Engineer: The target is glycine cleavage system protein H from a Gammaproteobacteria bacterium, and the binder is an 89-residue minibinder.

Target sequence: MPDRHSWLPSDRVYDSESYLWVKSEPDTEYLQVGIGSPAVESLGELAYLTLAEPGSQVVRGQSVGSMEAAKMTGDIVSPVSGTIVNRNESALENPRMVSTDPYGAGWLLAIEPLSWTTESSQLHDSDSLFELLPVDLRGQHNDA

Starting design: SYRERIERVERKLRESGADERYQRAFRFVLQYLRESPGPESERYLAELEELAESGRIDSPEGRRILQRIKLEVLFLDPEKAARIRRRVR

Co-folded model of the target and the binder:
């Protein structure tokens, strides 16, 4: 039963420009990054995925990968600045898992942040992101 | 007028020199706006006008803004978006 807490989990924050999510990894200073459900629904099933290599230094707003999906092609735009410390090699081998489990096994990158205190203020918790959506979009995820 | 505003953005798009794949994606959004007047489309058009007026249609920021709008229109009305996508090839 999709409700808004399944659609936009409250244990992470979101970028309103890209609909990517950012979540602290347990027991580390690293941030996990992935694609949120609103974007996954618009994209459709992913067929191809590229991601920048571990060791890459990235800036918020920089393209760090690309995706080709059933309904569109797009860039993966980093919501945070830092160093990529890991990427999901399973997702690169099987991009479909990003579409089927975007908040779990379908994660994309782990980043050691450079400016998290500053950049986190530019991200939204799930309630705040939900309130930015048009009423019609919110209604689609209040049923059930 | 709303249609004149869209035509002005489309003219700026052609003048931008952006690659054809990007221009096609941009025209898909503009056609969606033509067929979907309303508060959401007004906000989208205002964003695209700002890009056009500032010469940023073919810039990293402009491409990110267009990508977000594409994601949102595909979500708002997927059937209309699919029909328009087939026509704007």
């Amino acid at each position: 039963m999709p409700d808004r807490h399944s659609w936009l989990p409250s244990d992470r924050v979101y970028d309103s420009e890209s609909y990517l999510w950012v979540k602290s990894e347990p027991d580390t200073e690293y941030l996990q990054v992935g694609i949120g459900s609103p974007a996954v629904e618009s994209l459709g099933e992913l067929a191809y995925l590229t991601l920048a290599e571990p060791g890459s230094q990235v800036v918020r707003g920089q393209s760090v990968g690309s995706m080709e999906a059933a309904k569109m092609t797009g860039d993966i735009v980093s919501p945070v600045s830092g160093t990529i410390v890991n990427r999901n090699e399973s997702a690169l081998e099987n991009p479909r898992m990003v579409s089927t489990d975007p908040y779990g096994a379908g994660w994309l990158l782990a980043i050691e942040p450079l400016s998290w205190t500053t950049e986190s203020s530019q991200l939204h918790d799930s309630d705040s992101l939900f309130e930015l959506l048009p009423v019609d979009l919110r209604g689609q995820h209040n049923d059930a | 007028s709303y249609r004149e505003r869209i035509e002005r953005v489309e003219r700026k798009l052609r003048e931008s020199g952006a690659d054809e794949r990007y221009q096609r994606a941009f025209r898909f959004v503009l056609q969606y706006l033509r067929e979907s007047p309303g508060p959401e489309s007004e906000r989208y058009l205002a964003e695209l006008e700002e890009l056009a007026e500032s010469g940023r249609i073919d810039s990293p920021e402009g491409r990110r803004i267009l990508q977000r709008i594409k994601l949102e229109v595909l979500f708002l009305d997927p059937e209309k978006a699919a029909r328009i996508r087939r026509r704007v090839r």

How does it sit?

Analyst: Every structure and effect here comes from comparing computed predictions, not from measurement. The binder presents its fourth helix. Its Leu71 rests against target Ala39, Ser42, Leu43 and Met72, with a backbone hydrogen bond to Ser42. Binder Lys70 and Leu74 also meet target Met72, while binder Phe75 lies against target Glu41 and Leu137.

Among the polar contacts, binder Glu72 hydrogen-bonds to target Tyr19, and binder Arg68 leans on target Glu17. Binder Arg64 and Gln67 hydrogen-bond to the target backbone at Gly61 and Asp75, respectively.

Engineer: Each step mutates the incumbent, the best design so far. What does L71Q/E72D do?

Analyst: The modelled interface deteriorates sharply, and no reliable pose emerges. Glutamine puts an amide where the binder's leucine met a largely nonpolar patch, and aspartate shortens the side chain that reached target Tyr19. Either could be responsible. The starting design stays.

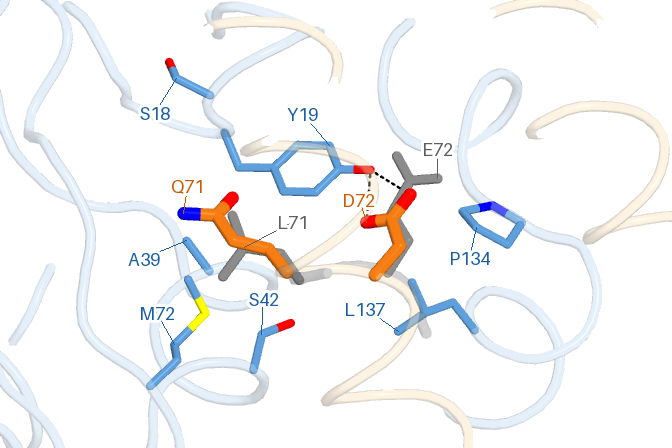
L71Q/E72D near target Tyr19, Ala39, Ser42 and Met72, with old side chains gray, new ones orange and target residues blue. In every panel, a dashed line is a polar contact in that particular model; the text goes by what most predictions agree on, which may be fewer bonds.

Engineer: What about K70R/L76Q?

Analyst: The modelled interface deteriorates badly, leaving the binder's placement uncertain. Binder Lys70 lay against target Met72, and binder Leu76 only grazed target Leu137. Arginine keeps the charge with a broader tip, and glutamine replaces a greasy side chain with a polar one, but their effects can't be separated.

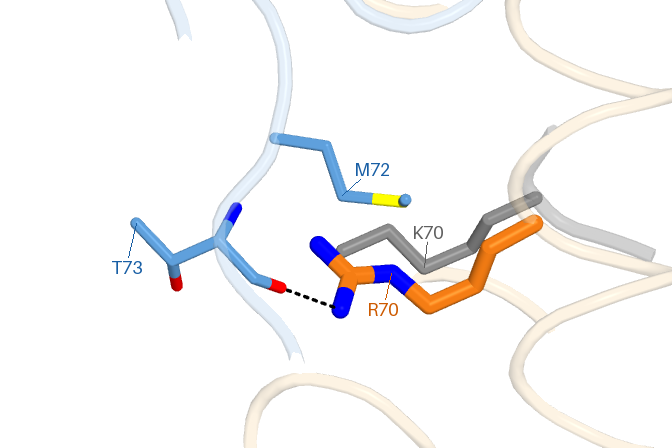
K70R beside target Met72 and Thr73.

Engineer: And E72M by itself?

Analyst: It causes a large deterioration in the modelled interface, with no dependable pose. Methionine has roughly glutamate's reach but lacks the carboxylate that hydrogen-bonded to target Tyr19. That suggests this polar contact helps locate the helix.

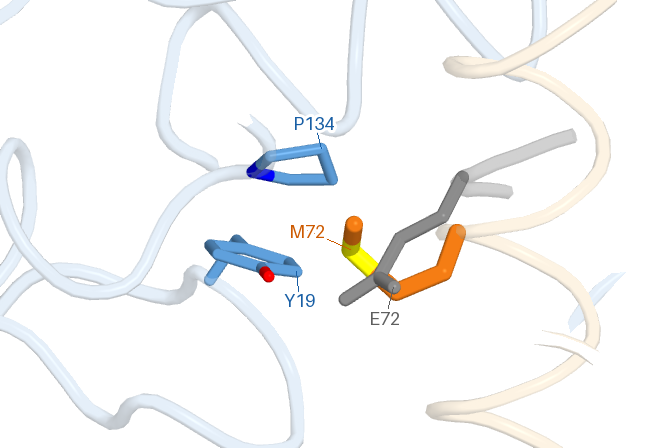
E72M with target Tyr19 and Pro134.

Engineer: How does L74F fare?

Analyst: The modelled interface improves, and L74F enters the incumbent. The binder's leucine touched target Ser42 and Met72. Phenylalanine keeps Ser42 and trades Met72 for target Lys71. The ring may suit the hydrocarbon stretch of that lysine's side chain.

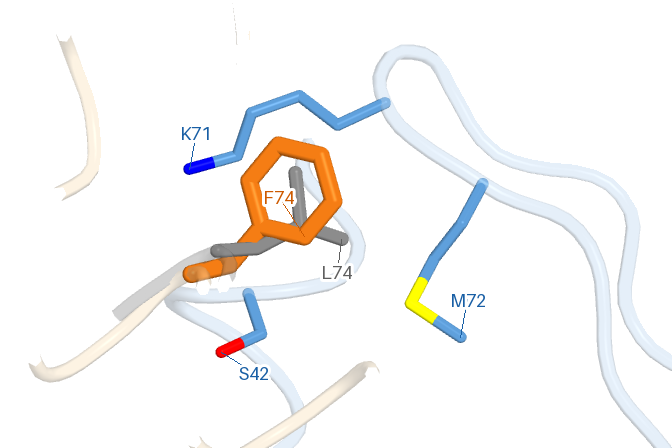
L74F among target Ser42, Lys71 and Met72.

Engineer: What follows from E72Q/L76S?

Analyst: The modelled interface deteriorates steeply, and the pose can't be trusted. In the incumbent, binder Glu72 bonds to target Tyr19, and binder Leu76 touches target Pro134 and Leu137. Glutamine can hydrogen-bond but has no charge, and serine offers little nonpolar surface. The result fits a need for glutamate, though it doesn't isolate that mutation.

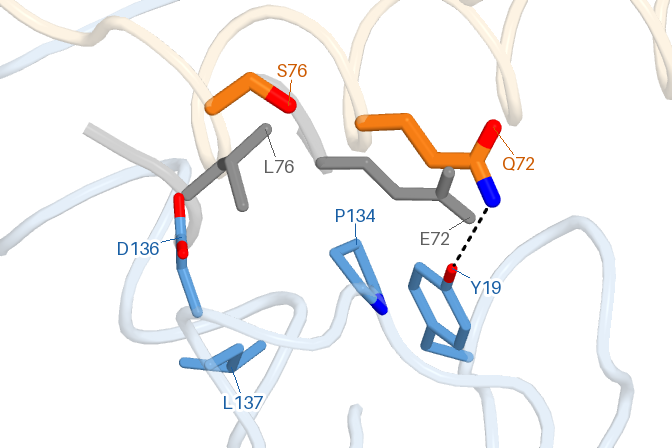
E72Q/L76S near target Tyr19, Pro134 and Leu137.

Engineer: Suppose the mutation is L71Y.

Analyst: The modelled interface deteriorates, so leucine stays. Tyrosine keeps its contacts with target Ala39, Ser42 and Met72, including the backbone hydrogen bond, and adds target Tyr19 and Leu43. Elsewhere, binder Arg68 loses a salt bridge to target Glu17. That loss may offset the extra packing, so touching more residues needn't be a gain.

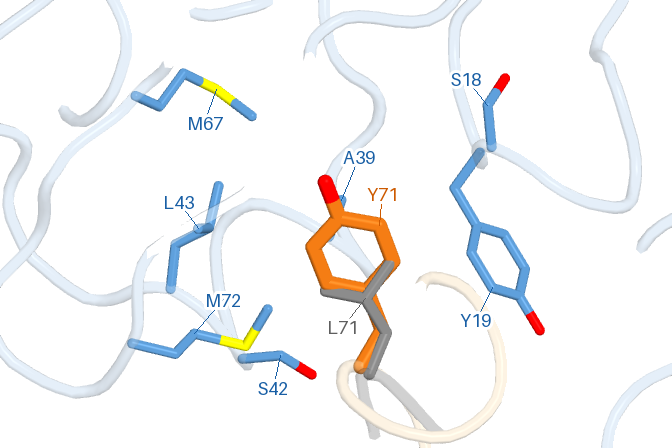
L71Y surrounded by target Tyr19, Ala39, Ser42, Leu43 and Met72.

Engineer: What does L76A change?

Analyst: The modelled interface is essentially unchanged, and the incumbent stands. Alanine still touches target Pro134 but no longer reaches target Leu137. Binder Phe75 gains contact with that proline as binder Glu40 loses it. The leucine's bulk appears dispensable at this position.

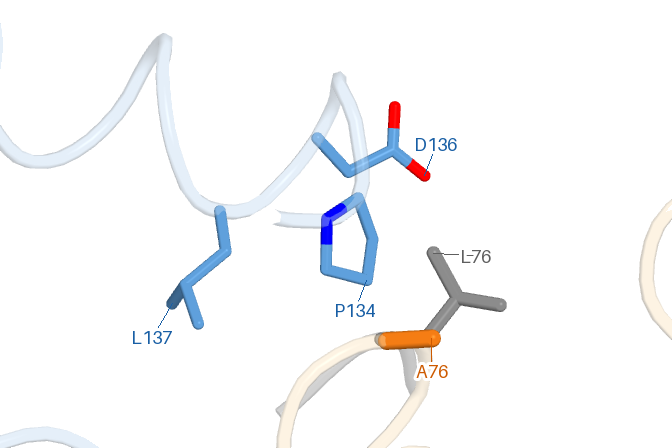
L76A next to target Pro134, Asp136 and Leu137.

Engineer: And its neighbor, with F75L?

Analyst: This step improves the modelled interface and is carried forward alongside L74F. The binder's phenylalanine touched target Tyr19, Pro38 and Leu137. Leucine keeps the latter two and exchanges Tyr19 for target Glu41.

Binder Glu40 also gains a hydrogen bond to the backbone of target Val135, and binder Arg64 takes over from Arg68 in the salt bridge to target Glu17. A smaller hydrophobic side chain may let the binder settle more comfortably.

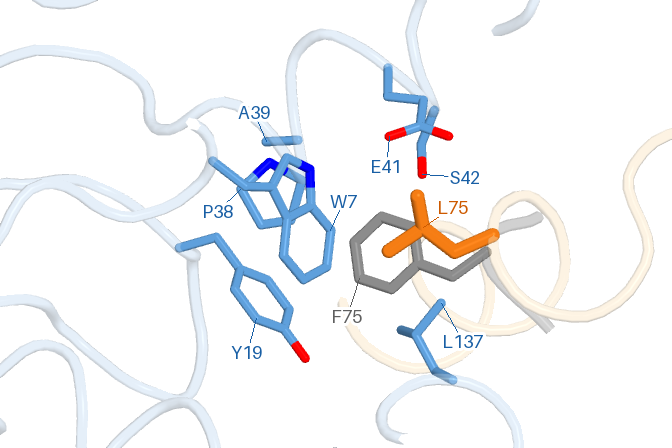
F75L with target Tyr19, Pro38, Glu41 and Leu137.

Engineer: What happens with R68N?

Analyst: The modelled interface deteriorates a great deal. Like the arginine, asparagine touches target Glu17, and it adds a hydrogen bond to that residue's backbone. Binder Lys70 and Leu71 gain contacts too, but binder Glu40 loses its bond to target Val135. Removing a positive charge beside an acidic residue plausibly costs more than those additions return.

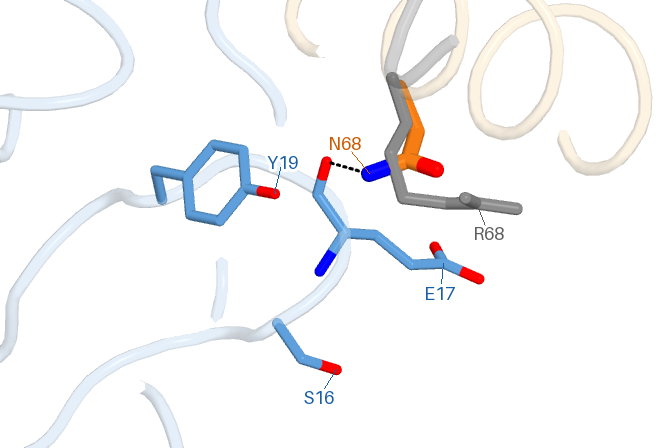
R68N near target Ser16, Glu17 and Tyr19.

Engineer: How does L71Y do now that the incumbent carries F75L?

Analyst: This time the modelled interface holds about level, and leucine is retained. Tyrosine again adds target Tyr19 and Leu43 to leucine's contacts. Binder Phe74 picks up target Met72, while binder Arg64 stops packing against target Glu17 and binder Leu76 leaves target Pro134. The ring's cost seems to depend on its neighbors, and it brings no advantage in either setting.

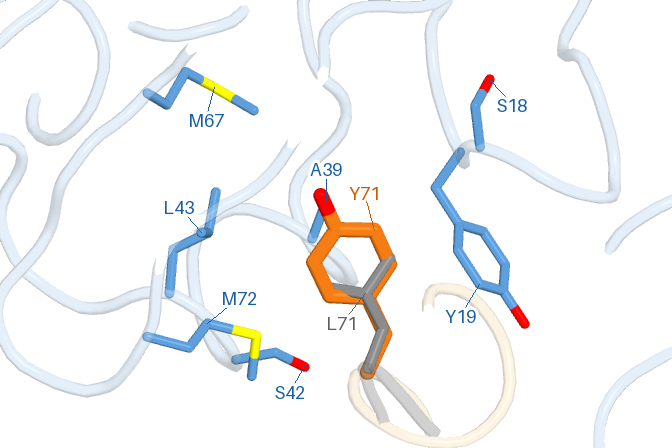
L71Y among target Tyr19, Ala39, Ser42, Leu43 and Met72.

Engineer: What comes of K70F?

Analyst: A large deterioration in the modelled interface. Phenylalanine touches target Met72 as lysine did, and binder Leu71 gains target Leu43. However, binder Glu40 loses its hydrogen bond to target Val135, and binder Arg64 its packing on target Glu17. A rigid ring may disturb the helix's seating, though the local contact doesn't show how.

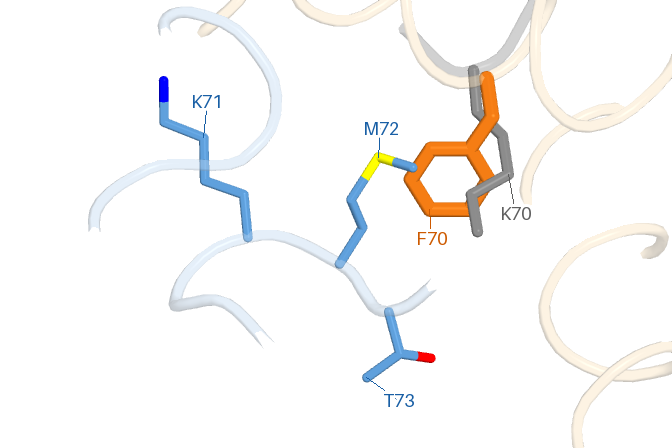
K70F beside target Lys71, Met72 and Thr73.

Engineer: And R68L?

Analyst: The modelled interface deteriorates. Leucine maintains the contact with target Glu17 and adds target Tyr19, but binder Arg64 loses both its packing and its salt bridge with Glu17. As with asparagine, a neutral replacement does worse, which suggests this acidic part of the target prefers a long, basic partner.

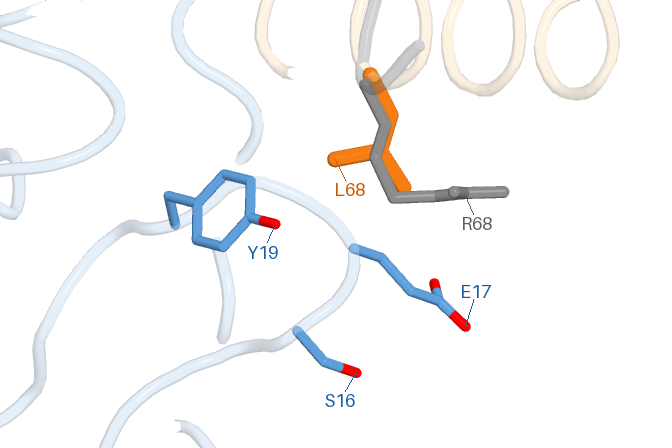
R68L with target Ser16, Glu17 and Tyr19.

Engineer: What about reversing a charge with E72R?

Analyst: The modelled interface deteriorates severely. Arginine still hydrogen-bonds to target Tyr19, but lacks glutamate's packing against that ring and target Pro134. Binder Glu40 also loses target Val135, although binder Phe74 gains target Met72. A hydrogen bond alone seems insufficient, and glutamate's length and charge may both matter.

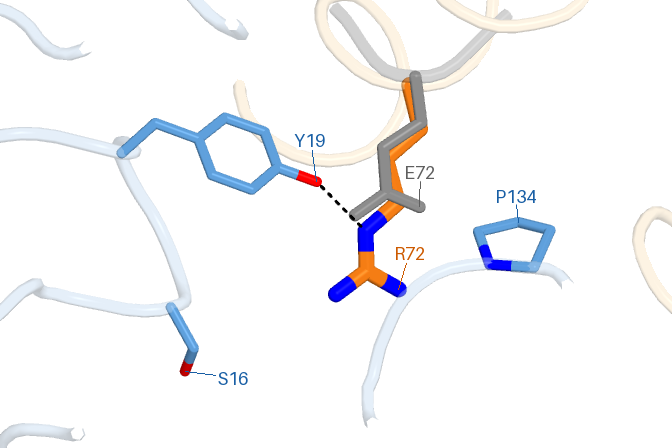
E72R near target Ser16, Tyr19 and Pro134.

Engineer: How does K70Q/F74L turn out?

Analyst: The modelled interface improves, and both mutations pass into the incumbent. Glutamine keeps lysine's contact with target Met72. The restored binder Leu74 touches target Ser42 and Met72, giving up target Lys71. Farther away, binder Arg21 on the second helix forms a salt bridge with target Glu68.

Removing a positive charge near target Lys71 might help, but neither mutation can take the credit alone. Phenylalanine's earlier advantage at binder position 74 may have depended on the surrounding sequence.

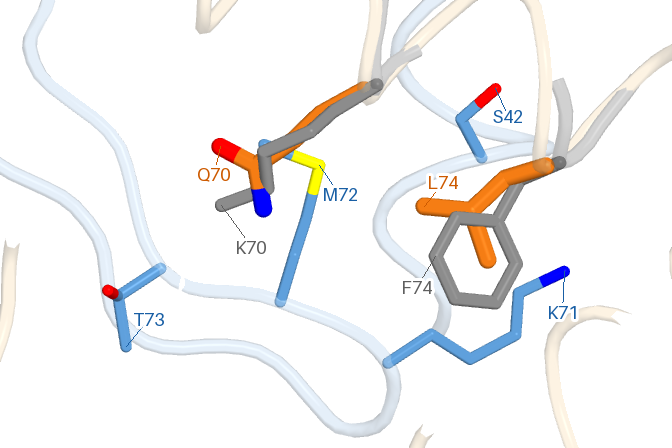
K70Q/F74L with target Ser42, Lys71, Met72 and Thr73.

Engineer: What does I65W do?

Analyst: Under that mutation the modelled interface deteriorates heavily. The binder's isoleucine only brushed target Glu17, and tryptophan finds no consistent partner. Binder Arg21 loses its salt bridge, binder Arg64 its packing on target Glu17, and binder Arg85 its contact with target Lys71. Such scattered losses suggest the bulky ring disturbs the binder's own packing.

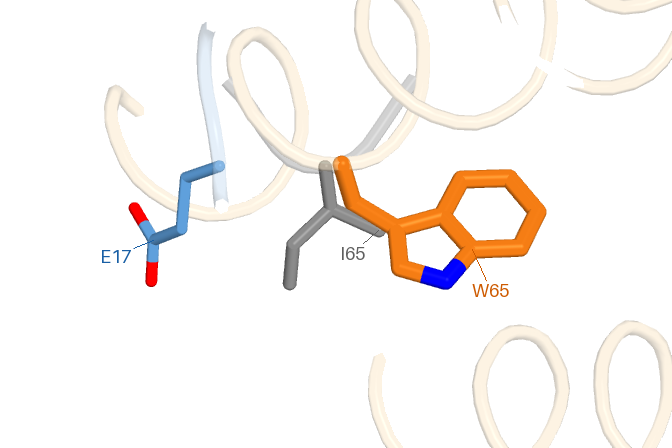
I65W and target Glu17.

Engineer: And L71E?

Analyst: The modelled interface deteriorates by a wide margin. Glutamate keeps leucine's contacts with target Ala39, Ser42 and Met72, along with the backbone hydrogen bond. Binder Arg68 replaces Arg64 in the salt bridge to target Glu17, and binder Leu76 loses target Pro134. The likely cost is burying a charge on a largely nonpolar patch, even with the same neighbors.

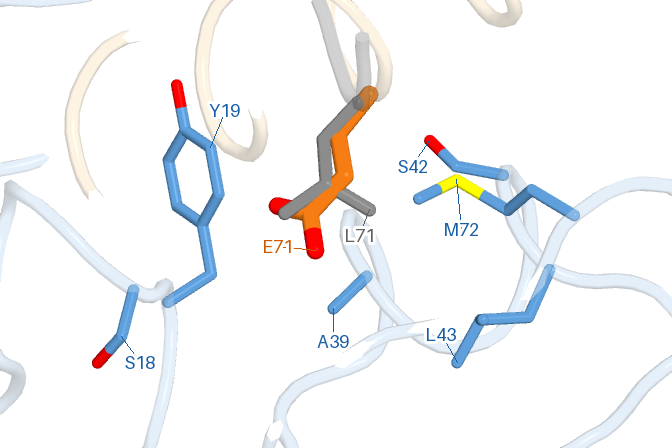
L71E against target Ala39, Ser42, Leu43 and Met72.

Engineer: Does L74I make a difference?

Analyst: Hardly any: the modelled interface stays about the same, and leucine remains. Isoleucine keeps target Ser42 and Met72 and adds target Lys71. This position seems to accept several hydrophobic shapes.

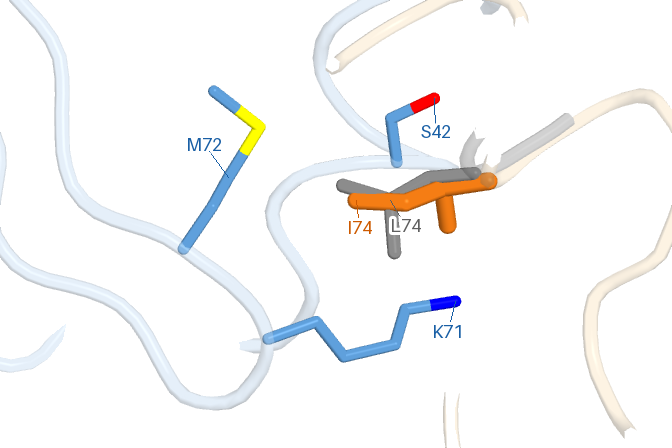
L74I beside target Ser42, Lys71 and Met72.

Engineer: What about L75I/R85Q, which also involves the fifth helix?

Analyst: The modelled interface deteriorates greatly, and the pose shifts. Isoleucine keeps target Pro38 but trades target Glu41 and Leu137 for Tyr19 and Ala39. Glutamine hydrogen-bonds to the backbone of target Lys71, a residue the arginine packed against. Despite new contacts for binder Gln67 and Leu71, binder Arg64 loses target Glu17 and binder Glu40 loses target Pro134. Isoleucine's branching near the backbone may reseat the helix, but the loss of arginine could also be responsible.

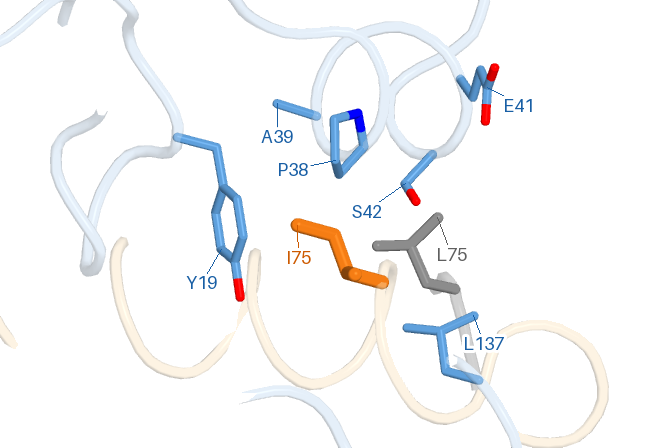
L75I with target Tyr19, Pro38, Ala39, Glu41 and Leu137.

Engineer: And Q70M/E72D?

Analyst: The modelled interface deteriorates, so neither is kept. Methionine touches target Met72 as glutamine did. Aspartate preserves the hydrogen bond to target Tyr19 but not the packing, and binder Leu71 now meets that ring. Binder Arg68 displaces Arg64 in the salt bridge to target Glu17, and binder Arg21 loses target Glu68. The shorter acid may be at fault, though the pairing leaves that open.

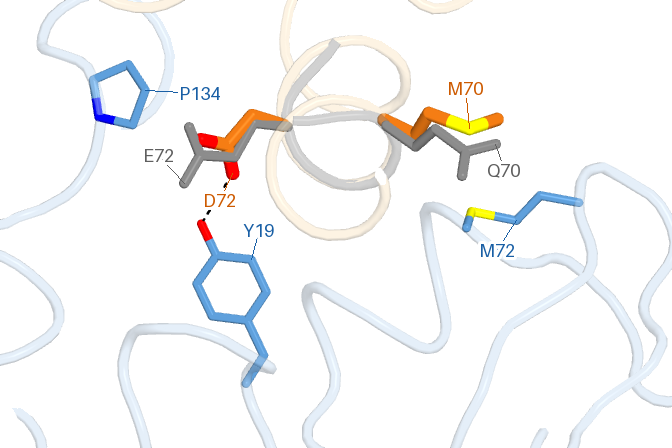
Q70M/E72D near target Tyr19, Met72 and Pro134.

Engineer: Which design comes out best overall?

Analyst: The one carrying K70Q/F75L, with binder position 74 back at its original leucine. Its modelled interface improves greatly on the start and is predicted with confidence, though real binding is unknown.

Final design: SYRERIERVERKLRESGADERYQRAFRFVLQYLRESPGPESERYLAELEELAESGRIDSPEGRRILQRIQLEVLLLDPEKAARIRRRVR

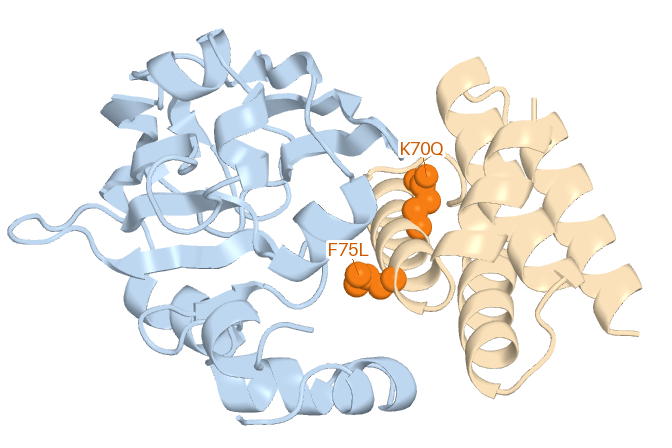
The whole final complex, with the target pale blue, the binder pale orange and side chains that differ from the start as orange spheres.

Engineer: What does this target want from a binder?

Analyst: The predictions favor a helix with compact hydrophobic side chains at its center. Binder Leu71 covers target Ala39, Ser42 and Met72, and binder Leu75 fits against target Pro38, Glu41 and Leu137 better than phenylalanine does. Binder position 74 accepts leucine, isoleucine or phenylalanine depending on context, and position 76 tolerates alanine.

Around that center, they favor binder Glu72 against target Tyr19, since every step replacing it does worse, and binder Arg68 beside target Glu17. The best design also has binder Gln70 on target Met72, and salt bridges from binder Arg64 and Arg21 to target Glu17 and Glu68, respectively, though none of these is tested in isolation.

On the binder, the predictions argue against an acid at 71, the phenylalanine at 70 or tryptophan at 65, and neutral replacements at 68. Added contacts count for little when the chemistry is mismatched or contacts elsewhere give way.